User: The target is a PadR family transcriptional regulator from a Gemmatimonadota bacterium, and the binder is a 79-residue minibinder. How does the starting design sit?
Target sequence: MPGITPLTYQILLALADGDGHGYGIIKEIEQRSGSTSAPSTGALYLALQRMEGEGLIQEAPARPGDDARRRYYRLSAKGRRRAEQESIHLAVLVAAARDKKLIVGGAS
Starting binder sequence: NPLLSQLKPNRPLSKKELKRVTKNIMKGASYTYELQIKELKEELSKTKSKKRKKEIREEIGKKKREYRKFMSELKEAQQ

Predicted starting complex, target first:
């Protein structure tokens, strides 16, 4: 089974707190990782298509007043479990990096 | 099956469902590209630097080409 790509994980994070649309997801990834690390719009939408096909995300209700083309998504139960699993994995690695002093500056 | 009705689907989408997902993805992408180009045009109107104006115009052109390529590729994939 293929692992979670960084882009897949970023999308799961962007949807963790509630429904989101593609434009909002892109903006959050840019804010978190900087514009040079953000996916292209095409790459994002191909990832959304794949994630919906795999059952990681699902359509959410449209918002009144929005353009009819604006599509909202939310995490499925499977998507939330996958995000939680990956988050635990990353937390273990970050703890190891801290113990090895690879994370300097910021809060001690 | 009551258990299955409470769970998110785990099965792969049918061919018909995948076509519907793809069509909706194309609609969402179209809107997002439109908003991104609108934002760049607004930034262009506010920018004084000649160098930065040129960069923004190039980014708008890149976004338009990216959009056309993305849509063409998705339309081909629906065949």
């Amino acid at each position: 089974m293929p692992g979670i790509t960084p882009l897949t994980y970023q999308i799961l994070l962007a949807l963790a707190d509630g429904d989101g649309h593609g434009y909002g997801i892109i903006k959050e990834i840019e804010q978190r990782s900087g514009s040079t690390s953000a996916p292209s719009t095409g790459a994002l939408y191909l990832a959304l298509q794949r994630m919906e096909g795999e059952g990681l995300i699902q359509e959410a209700p449209a918002r009144p007043g929005d353009d009819a083309r604006r599509r909202y998504y939310r995490l499925s139960a499977k998507g939330r479990r996958r995000a939680e699993q990956e988050s635990i994995h990353l937390a273990v690695l970050v703890a190891a990096a801290r113990d090895k002093k690879l994370i300097v500056g910021g809060a001690s | 099956n009551p258990l299955l009705s409470q769970l998110k689907p785990n099965r792969p989408l049918s061919k018909k469902e995948l076509k519907r997902v793809t069509k909706n993805i194309m609609k969402g992408a179209s809107y997002t590209y439109e908003l991104q180009i609108k934002e760049l045009k607004e930034e262009l109107s506010k920018t004084k630097s000649k160098k930065r104006k040129k960069e923004i115009r190039e980014e708008i052109g890149k976004k338009k080409r990216e959009y056309r390529k993305f849509m063409s590729e998705l339309k081909e994939a629906q065949q």

Advisor: Everything I can tell you, structures and outcomes alike, is computed; nothing here has been measured. In the model, the binder's helix 2 does most of the work. Its Thr32 lies against the target's Tyr23, Thr41 and Tyr45, and hydrogen-bonds to Tyr45. Around it, the binder's Ile25 and Ala29 also meet Tyr45, Tyr33 reaches Thr41 and Gly42, and Gln36 and Glu39 reach Tyr23. Further along the target is a basic stretch, Arg69 to Arg71, met by the binder's Asn24, Lys27, Ser30, Tyr31 and Glu34. From helix 3, the binder's Phe70 covers the target's Gly42, Tyr45 and Leu46.

User: Start with helix 3. Briefly: F70Y with L74M, and predicted binding?

Advisor: Impairs it. The parent stays the starting design. Phe70 touches the target's Gly42, Tyr45 and Leu46; as Tyr70 it keeps the first two but loses Leu46. Position 74 only grazes the target's Leu46 and Gln49, with either Leu or Met. A likely reason is that the added hydroxyl suits a greasy neighbor like Leu46 poorly, though the two mutations are not separated.

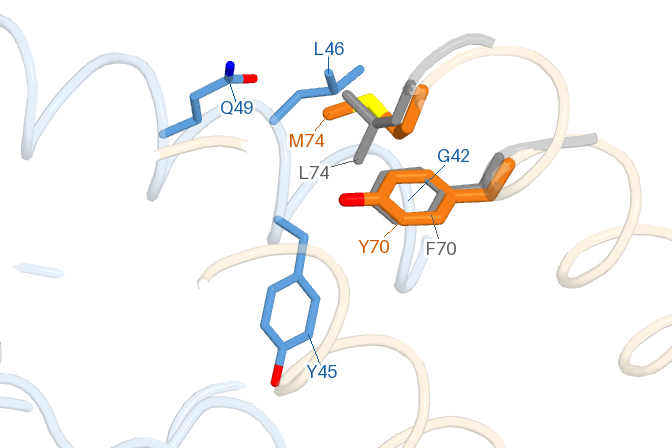
F70Y and L74M beside the target's Gly42, Tyr45, Leu46 and Gln49, with the old side chains in gray, the new ones in orange and the target's residues in blue. These views use one predicted model apiece and draw its polar contacts as dashes; only those that persist from model to model count as bonds in the text.

User: Now two acids on helix 2, G28D and T32E. Is binding to the target predicted to be enhanced by this variant?

Advisor: No, it is greatly diminished, and the parent is unchanged. In the parent, Gly28 offers a backbone hydrogen bond to the target's Tyr45, and Thr32 nestles among Tyr23, Thr41 and Tyr45. With both mutations, the modelling finds no reliable placement on the target, so there are no new contacts to read. A charged, longer Glu at 32 may not fit where a small Thr did, but this variant alone can't say which mutation does the harm.

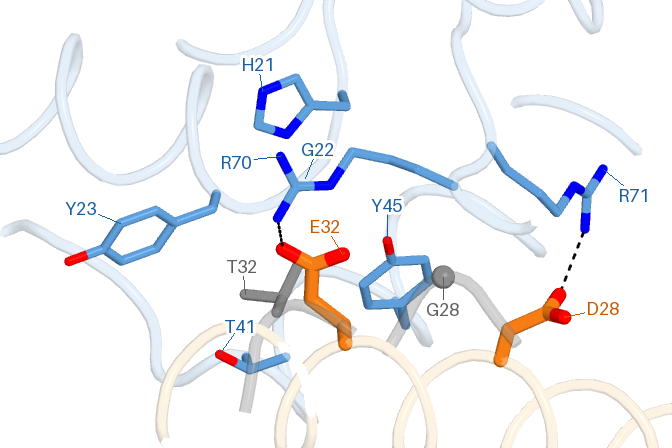
G28D and T32E, with the target's Tyr23, Thr41, Tyr45, Arg70 and Arg71 among the residues drawn.

User: Next, L13D in the loop before helix 2, together with A29S on the helix. What is the expected affinity change?

Advisor: A decrease, so the parent stays put. Leu13 touches the target's Gly53, and Asp13 loses that contact. Ser29 still rests against the target's Tyr45, as Ala29 does. Elsewhere, the binder's Leu3 picks up Leu46, but Tyr33 lets go of Thr41 and Gly42. Swapping a greasy side chain for a charged one at 13 is a plausible cost, though A29S could share the blame.

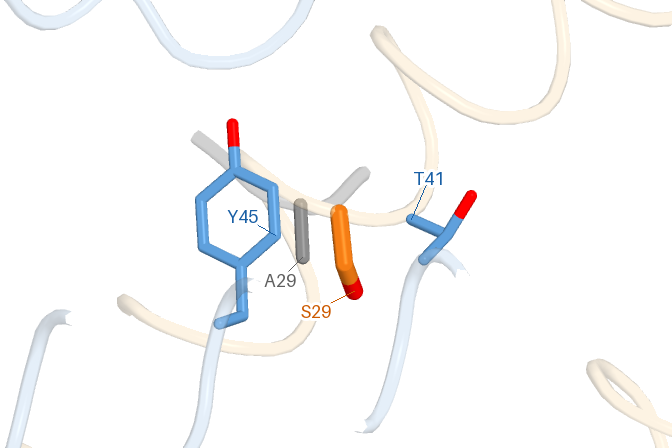
A29S next to the target's Thr41 and Tyr45.

User: A single mutation this time, I25Y, in helix 2. Briefly: what happens to predicted binding?

Advisor: It is badly impaired, and the parent is kept. Ile25 sits against the target's Tyr45, Leu48 and Gln49. With Tyr25 the model no longer settles on a trustworthy docked arrangement. Since nothing else changes, the loss belongs to this mutation; the likeliest reason is that the larger ring doesn't fit the space Ile fills.

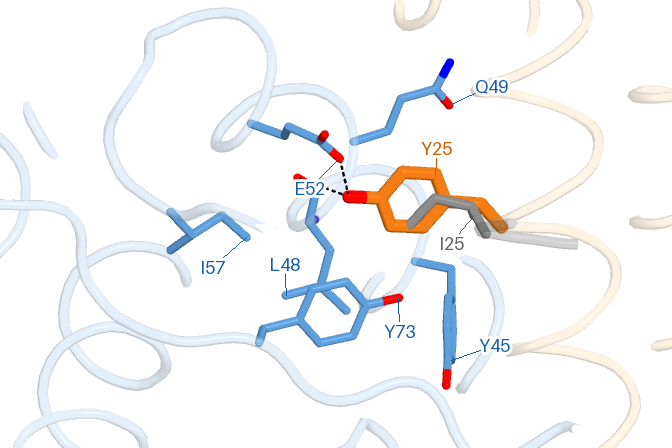
I25Y, with the target's Tyr45, Leu48 and Gln49 among the residues drawn.

User: What about K27D, facing the target's Arg69, plus S72G on helix 3? Is binding predicted to be enhanced?

Advisor: Yes, enhanced. This variant becomes the parent, so K27D and S72G are carried forward. Position 27 lies against the target's Arg69 before and after, but a positive Lys becomes a negative Asp. Opposite charges should suit each other better there, which is the natural inference. Position 72 touches nothing on the target in either form, and its share is untested. The binder's Asn24 also gains a hydrogen bond to Arg71, and the backbone of Gln6 gains one to Arg50.

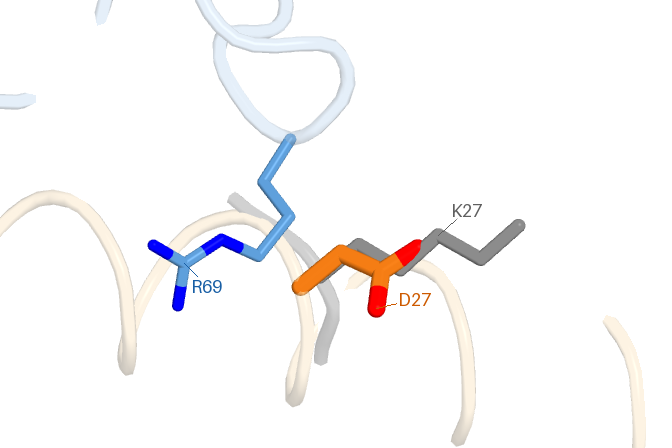
K27D facing the target's Arg69.

User: From that new parent, take S30Y and Q36H, both on helix 2. What is the expected affinity change?

Advisor: A large decrease; the parent holds. Ser30 hydrogen-bonds to the target's Arg69, whereas Tyr30 only leans on it. Gln36 touches Tyr23 and hydrogen-bonds to Thr41; His36 keeps Tyr23 but loses that bond. The binder's Ala29, Thr32 and Tyr33 also lose contacts with Tyr45 or Thr41. The bulk of Tyr30 may be disturbing the helix's fit, but the mutations come as a pair.

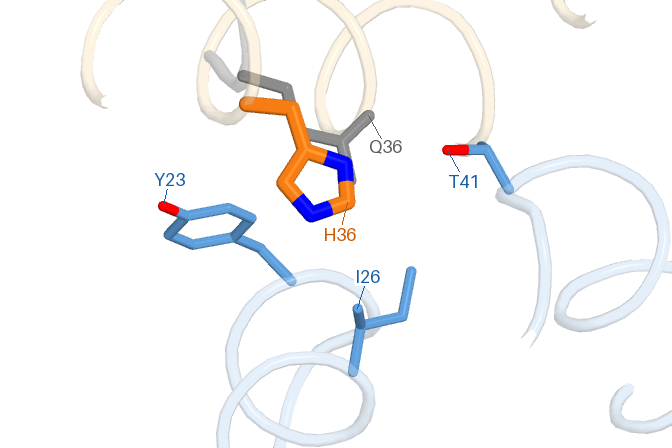
Q36H near the target's Tyr23, Ile26 and Thr41.

User: Now two large aromatics: N24W on helix 2 and E66Y on helix 3. Briefly, how does predicted binding respond?

Advisor: It is strongly impaired, and the parent remains. Asn24 holds the target's Arg71 with a hydrogen bond. Trp24 gives that up but spreads over Tyr45, Leu48, Gln49, Arg71 and Tyr73. Glu66 has no lasting contact in this parent, while Tyr66 hydrogen-bonds to Ser40 and touches Gly42. Meanwhile the binder's Gln6, Thr32 and Tyr33 each lose a contact. So new contacts don't guarantee a better prediction; perhaps the bulky Trp shifts its neighbors out of place.

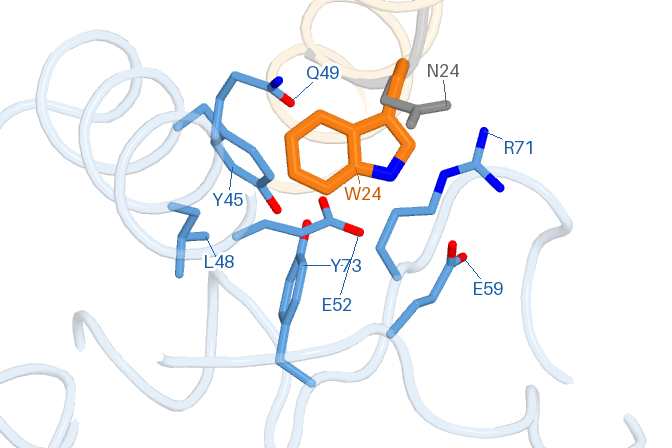
N24W, with the target's Tyr45, Leu48, Gln49, Arg71 and Tyr73 among the residues drawn.

User: A gentler pair, then: S30N on helix 2 and E66T on helix 3. Is binding to the target predicted to be enhanced?

Advisor: No, diminished, and the parent does not change. Asn30 keeps the hydrogen bond to the target's Arg69 that Ser30 makes. Glu66 has no lasting contact, and Thr66 merely brushes Ser40. What goes missing is nearby: the binder's Ala29 and Thr32 come away from Tyr45, and Tyr33 from Thr41. Asn is larger than Ser, which may be enough to unsettle that stretch, but the contacts at the mutated positions don't explain the result.

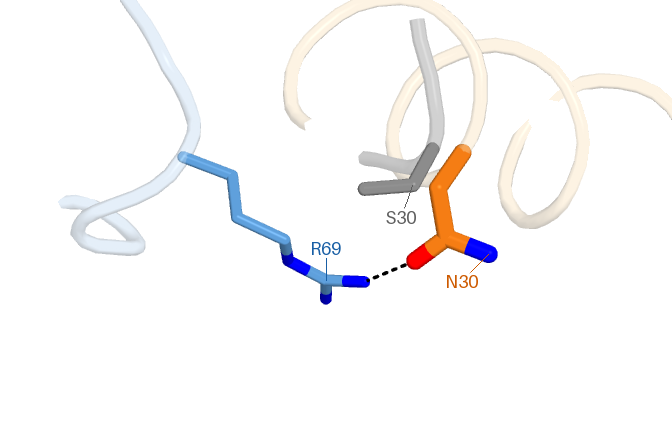
S30N beside the target's Arg69.

User: What is the expected affinity change for A29E with Y33D, which places two acids a turn apart on helix 2?

Advisor: A decrease, so the parent carries on. Ala29 rests against the target's Tyr45; Glu29 turns to Thr41 and hydrogen-bonds to the backbone of Gly42. Tyr33 makes that Gly42 bond in the parent and also covers Thr41; Asp33 keeps only Thr41, now with a hydrogen bond. Ile25 gains Tyr45, while Gln6 loses its bond to Arg50. One reading is that the polar gains don't replace the aromatic ring of Tyr33, though A29E may matter as much.

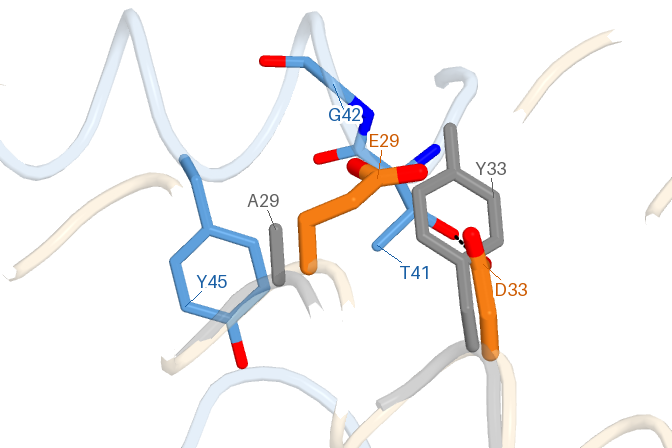
A29E and Y33D around the target's Thr41, Gly42 and Tyr45.

User: Suppose two positive charges go in instead, G28K and Y33K. Briefly: predicted binding?

Advisor: Severely impaired; the parent stands. Gly28 gives a backbone hydrogen bond to the target's Tyr45, and Tyr33 holds Thr41 and Gly42. With both lysines, no docked position can be trusted. Position 28 lies near the target's basic stretch, so a positive charge there is plausibly repelled, while Lys33 also gives up an aromatic ring. The pair leaves their shares unknown.

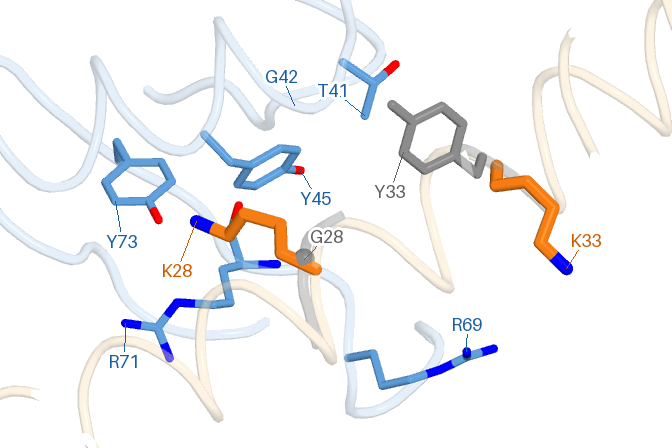
G28K and Y33K, laid onto the earlier design's pose, near the target's Thr41, Gly42, Tyr45, Arg69 and Arg71.

User: Back to position 32, now with T32Q alone, which is uncharged. Is binding predicted to be enhanced?

Advisor: No, greatly diminished, and the parent stays. Thr32 touches the target's Tyr23, Thr41 and Tyr45 and hydrogen-bonds to Tyr45. Gln32 leaves the model without a dependable placement. Here the mutation acts alone, and no charge is involved, so size is the likelier problem. That also makes T32E a strong suspect in the earlier pair with G28D.

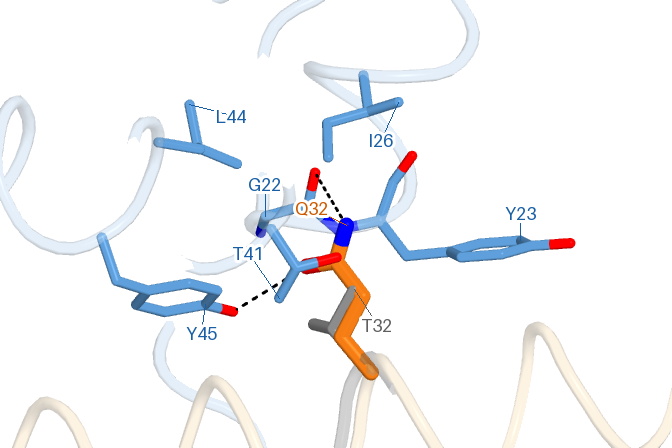
T32Q, with the target's Tyr23, Thr41 and Tyr45 among the residues drawn.

User: And Y33R with Q36E, again on helix 2? What is the expected affinity change?

Advisor: A decrease, with the parent retained. Tyr33 covers the target's Thr41 and hydrogen-bonds to the backbone of Gly42; Arg33 keeps only a faint touch on Thr41. Glu36 holds on to both of Gln36's partners, Tyr23 and Thr41. Ile25 gains Tyr45, but Ala29 and Thr32 lose it. The contacts point toward the lost Tyr33 ring rather than Q36E, without proving it.

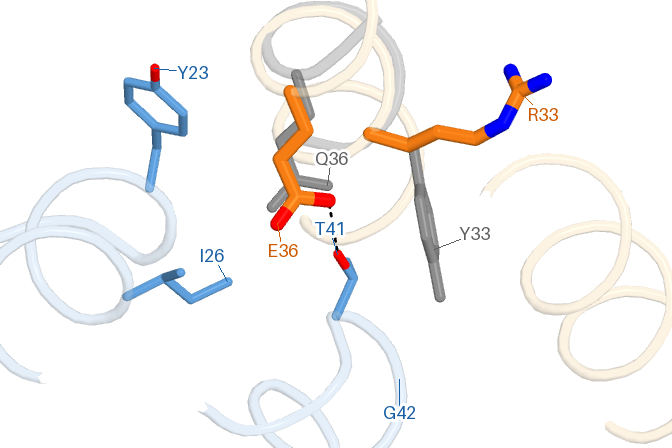
Y33R and Q36E near the target's Tyr23, Thr41 and Gly42.

User: Moving to helix 1, L3A trims a side chain that rests on the target's Leu46. Briefly, its effect on predicted binding?

Advisor: Essentially none, so the parent is not replaced. Leu3 lies against Leu46, and Ala3 hardly reaches it. The contact shrinks as expected for a smaller side chain, yet the prediction hardly moves, which suggests that this contact contributes little in this parent.

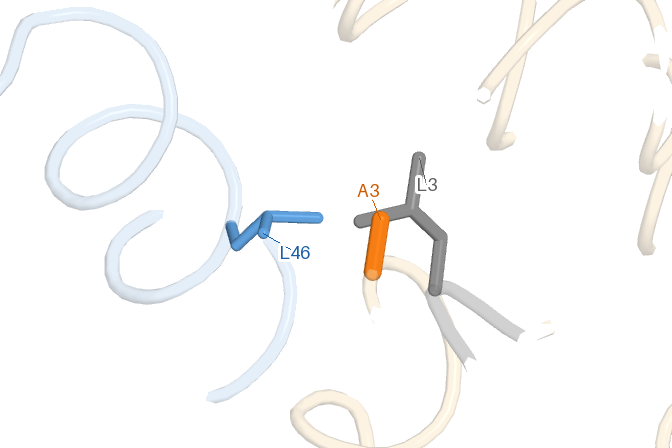
L3A beside the target's Leu46.

User: Then L3I, paired with G28D, which returns without T32E. Is binding to the target predicted to be enhanced?

Advisor: Yes, enhanced. L3I and G28D join K27D and S72G in the new parent. Ile3 keeps the contact with the target's Leu46. Gly28 has only its backbone bond to Tyr45, while Asp28 hydrogen-bonds to Tyr45 and to the backbone of Arg71, and lies against Arg70 as well. A negative side chain beside arginines is a sensible match, and probably the larger part of the gain, though L3I isn't tested alone. Some bonds are lost: Gln6 to Arg50, Asn24 to Arg71 and Tyr31 to Arg70.

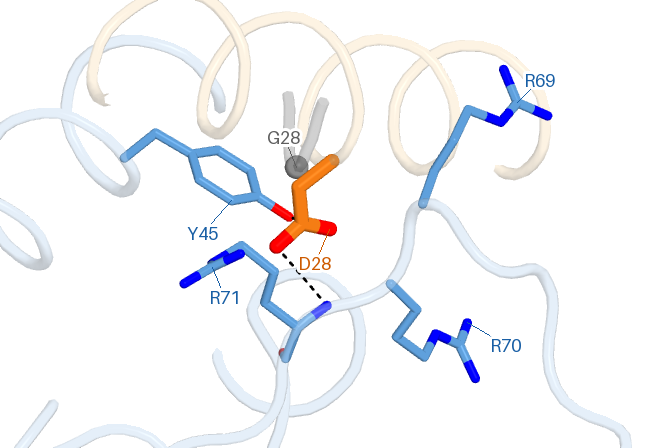
G28D among the target's Tyr45, Arg69, Arg70 and Arg71.

User: From this parent, V21T at the start of helix 2. What is the expected affinity change?

Advisor: A decrease; the parent is unchanged. Val21 rests on the target's Gln49, which Thr21 only skims. The binder's Ile3, Gln6 and Leu7 also lose Leu46, so helix 1 loosens its hold. Thr is close to Val in size but more polar, so the loss of greasy character is the likely cause.

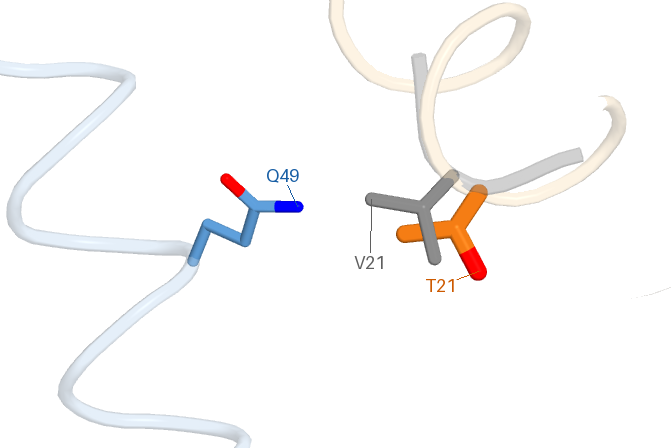
V21T next to the target's Gln49.

User: Now D28H, with F70Q on helix 3. Briefly: what becomes of predicted binding?

Advisor: It is heavily impaired, and the parent is kept. Asp28 bonds to the target's Tyr45 and the backbone of Arg71; His28 loses those hydrogen bonds and Arg70, keeping only looser contact with Tyr45 and Arg71. Phe70 covers Gly42 and Leu46, while Gln70 keeps Gly42 alone. Losing a negative charge near arginines and a greasy ring near Leu46 would both be expected to hurt, and the pair doesn't rank them.

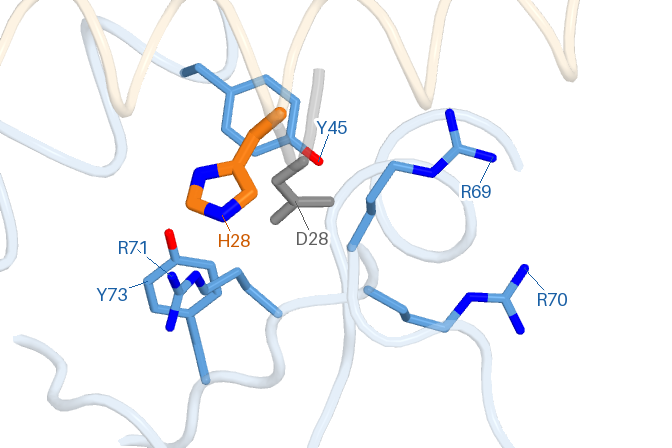
D28H, with the target's Tyr45, Arg70 and Arg71 among the residues drawn.

User: Next is K8Q, in the loop after helix 1, where the side chain has no lasting contact with the target. Is binding predicted to be enhanced?

Advisor: Yes, enhanced, and K8Q enters the parent. Gln8 doesn't touch the target either. Its neighbors change: the backbone of Leu7 now hydrogen-bonds to the target's Gln49, and Asn10 reaches Gly53. As the only mutation, K8Q earns the predicted gain, but the contacts don't show how it brings it about.

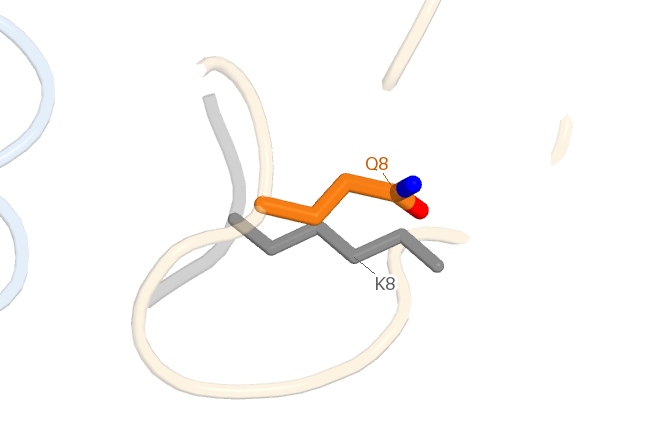
K8Q in its loop, with no target residue close enough to be drawn.

User: L7D on helix 1 and Y31W on helix 2: what is the expected affinity change?

Advisor: A decrease, leaving the parent in place. Leu7 lies on the target's Leu46 and bonds through its backbone to Gln49; Asp7 loses both. Trp31 keeps Tyr31's contacts with Asp67, Arg69 and Arg70 and adds Tyr23. The binder's Ile3 and Gln6 also leave Leu46, despite new contacts from Arg20, Val21 and Thr22. A charge facing greasy Leu46 is the probable cost, with Y31W not cleared.

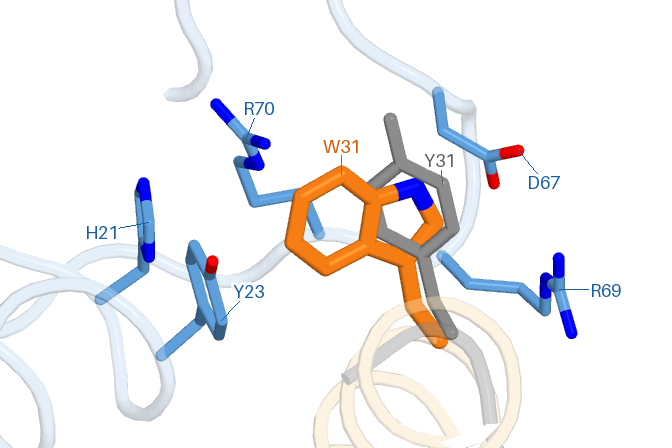
Y31W, with the target's Tyr23, Asp67, Arg69 and Arg70 among the residues drawn.

User: And Y31L with E34Q, both facing the basic stretch? Briefly, their effect on predicted binding?

Advisor: No real effect, so the parent stays. Leu31 still touches the target's Asp67, Arg69 and Arg70. Gln34, having no charge, loses Glu34's salt bridge with Arg69. Ser30 loses its bond to Arg69 too, but Asp28 forms a salt bridge with Arg70, which may make up for part of this.

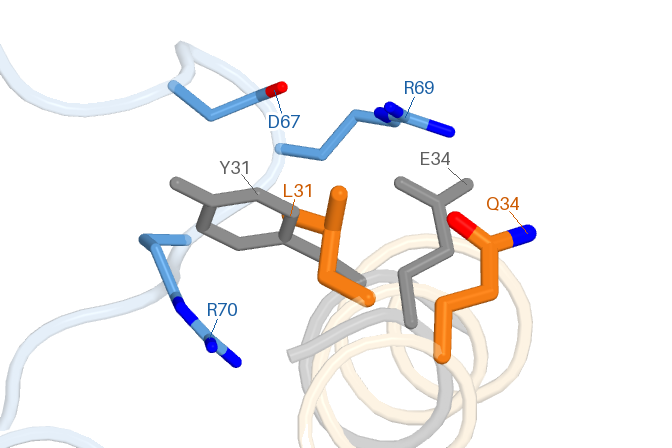
Y31L and E34Q near the target's Asp67, Arg69 and Arg70.

User: That is the last variant. Which design comes out on top?

Advisor: The parent that holds K8Q: the starting design plus L3I, K8Q, K27D, G28D and S72G. It is predicted to bind far better than the start, with a confidently modelled interface.
Final binder sequence: NPILSQLQPNRPLSKKELKRVTKNIMDDASYTYELQIKELKEELSKTKSKKRKKEIREEIGKKKREYRKFMGELKEAQQ

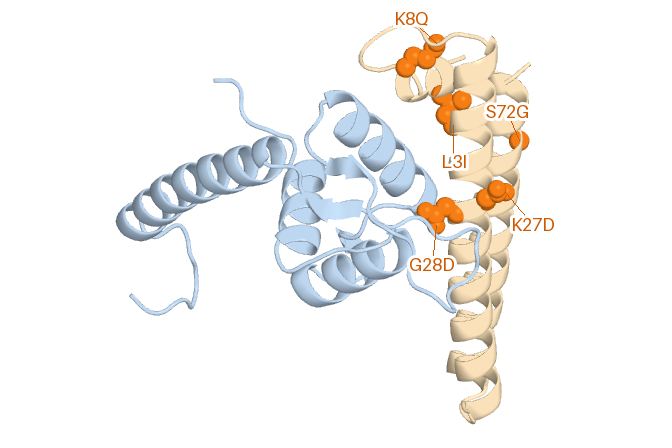
The whole final complex, with the target in pale blue, the binder in pale orange and the side chains that differ from the start as orange spheres.

User: So what does this target want from a binder?

Advisor: The predictions favor a snug helix 2 against the target's Tyr23, Thr41 and Tyr45. Position 32 wants a small Thr: Gln alone ruins the modelled binding. Position 25 wants Ile rather than a bulky Tyr. Tyr33 looks worth keeping, since Asp, Lys and Arg all come with losses, though always alongside another mutation. With the same caution, Ala29, Ser30 and Gln36 are best left alone.

Toward the target's Arg69, Arg70 and Arg71, the predictions favor negative side chains: Asp27 and Asp28 both arrive in improved variants, each with a partner. Lys or His at 28 appears only in much poorer ones. Yet charge isn't everything, as Glu34 can become Gln, alongside Y31L, at little predicted cost.

Around the target's Leu46 and Gln49, greasy side chains suit best: Val21 on its own evidence, Leu7 and Phe70 more tentatively. Position 3 is more forgiving, since Ala does about as well as Leu. Avoid charge at 7, extra bulk in the tight part of helix 2, and the assumption that more contacts mean better binding: Trp24 gains several and still fares much worse, in a pair with E66Y.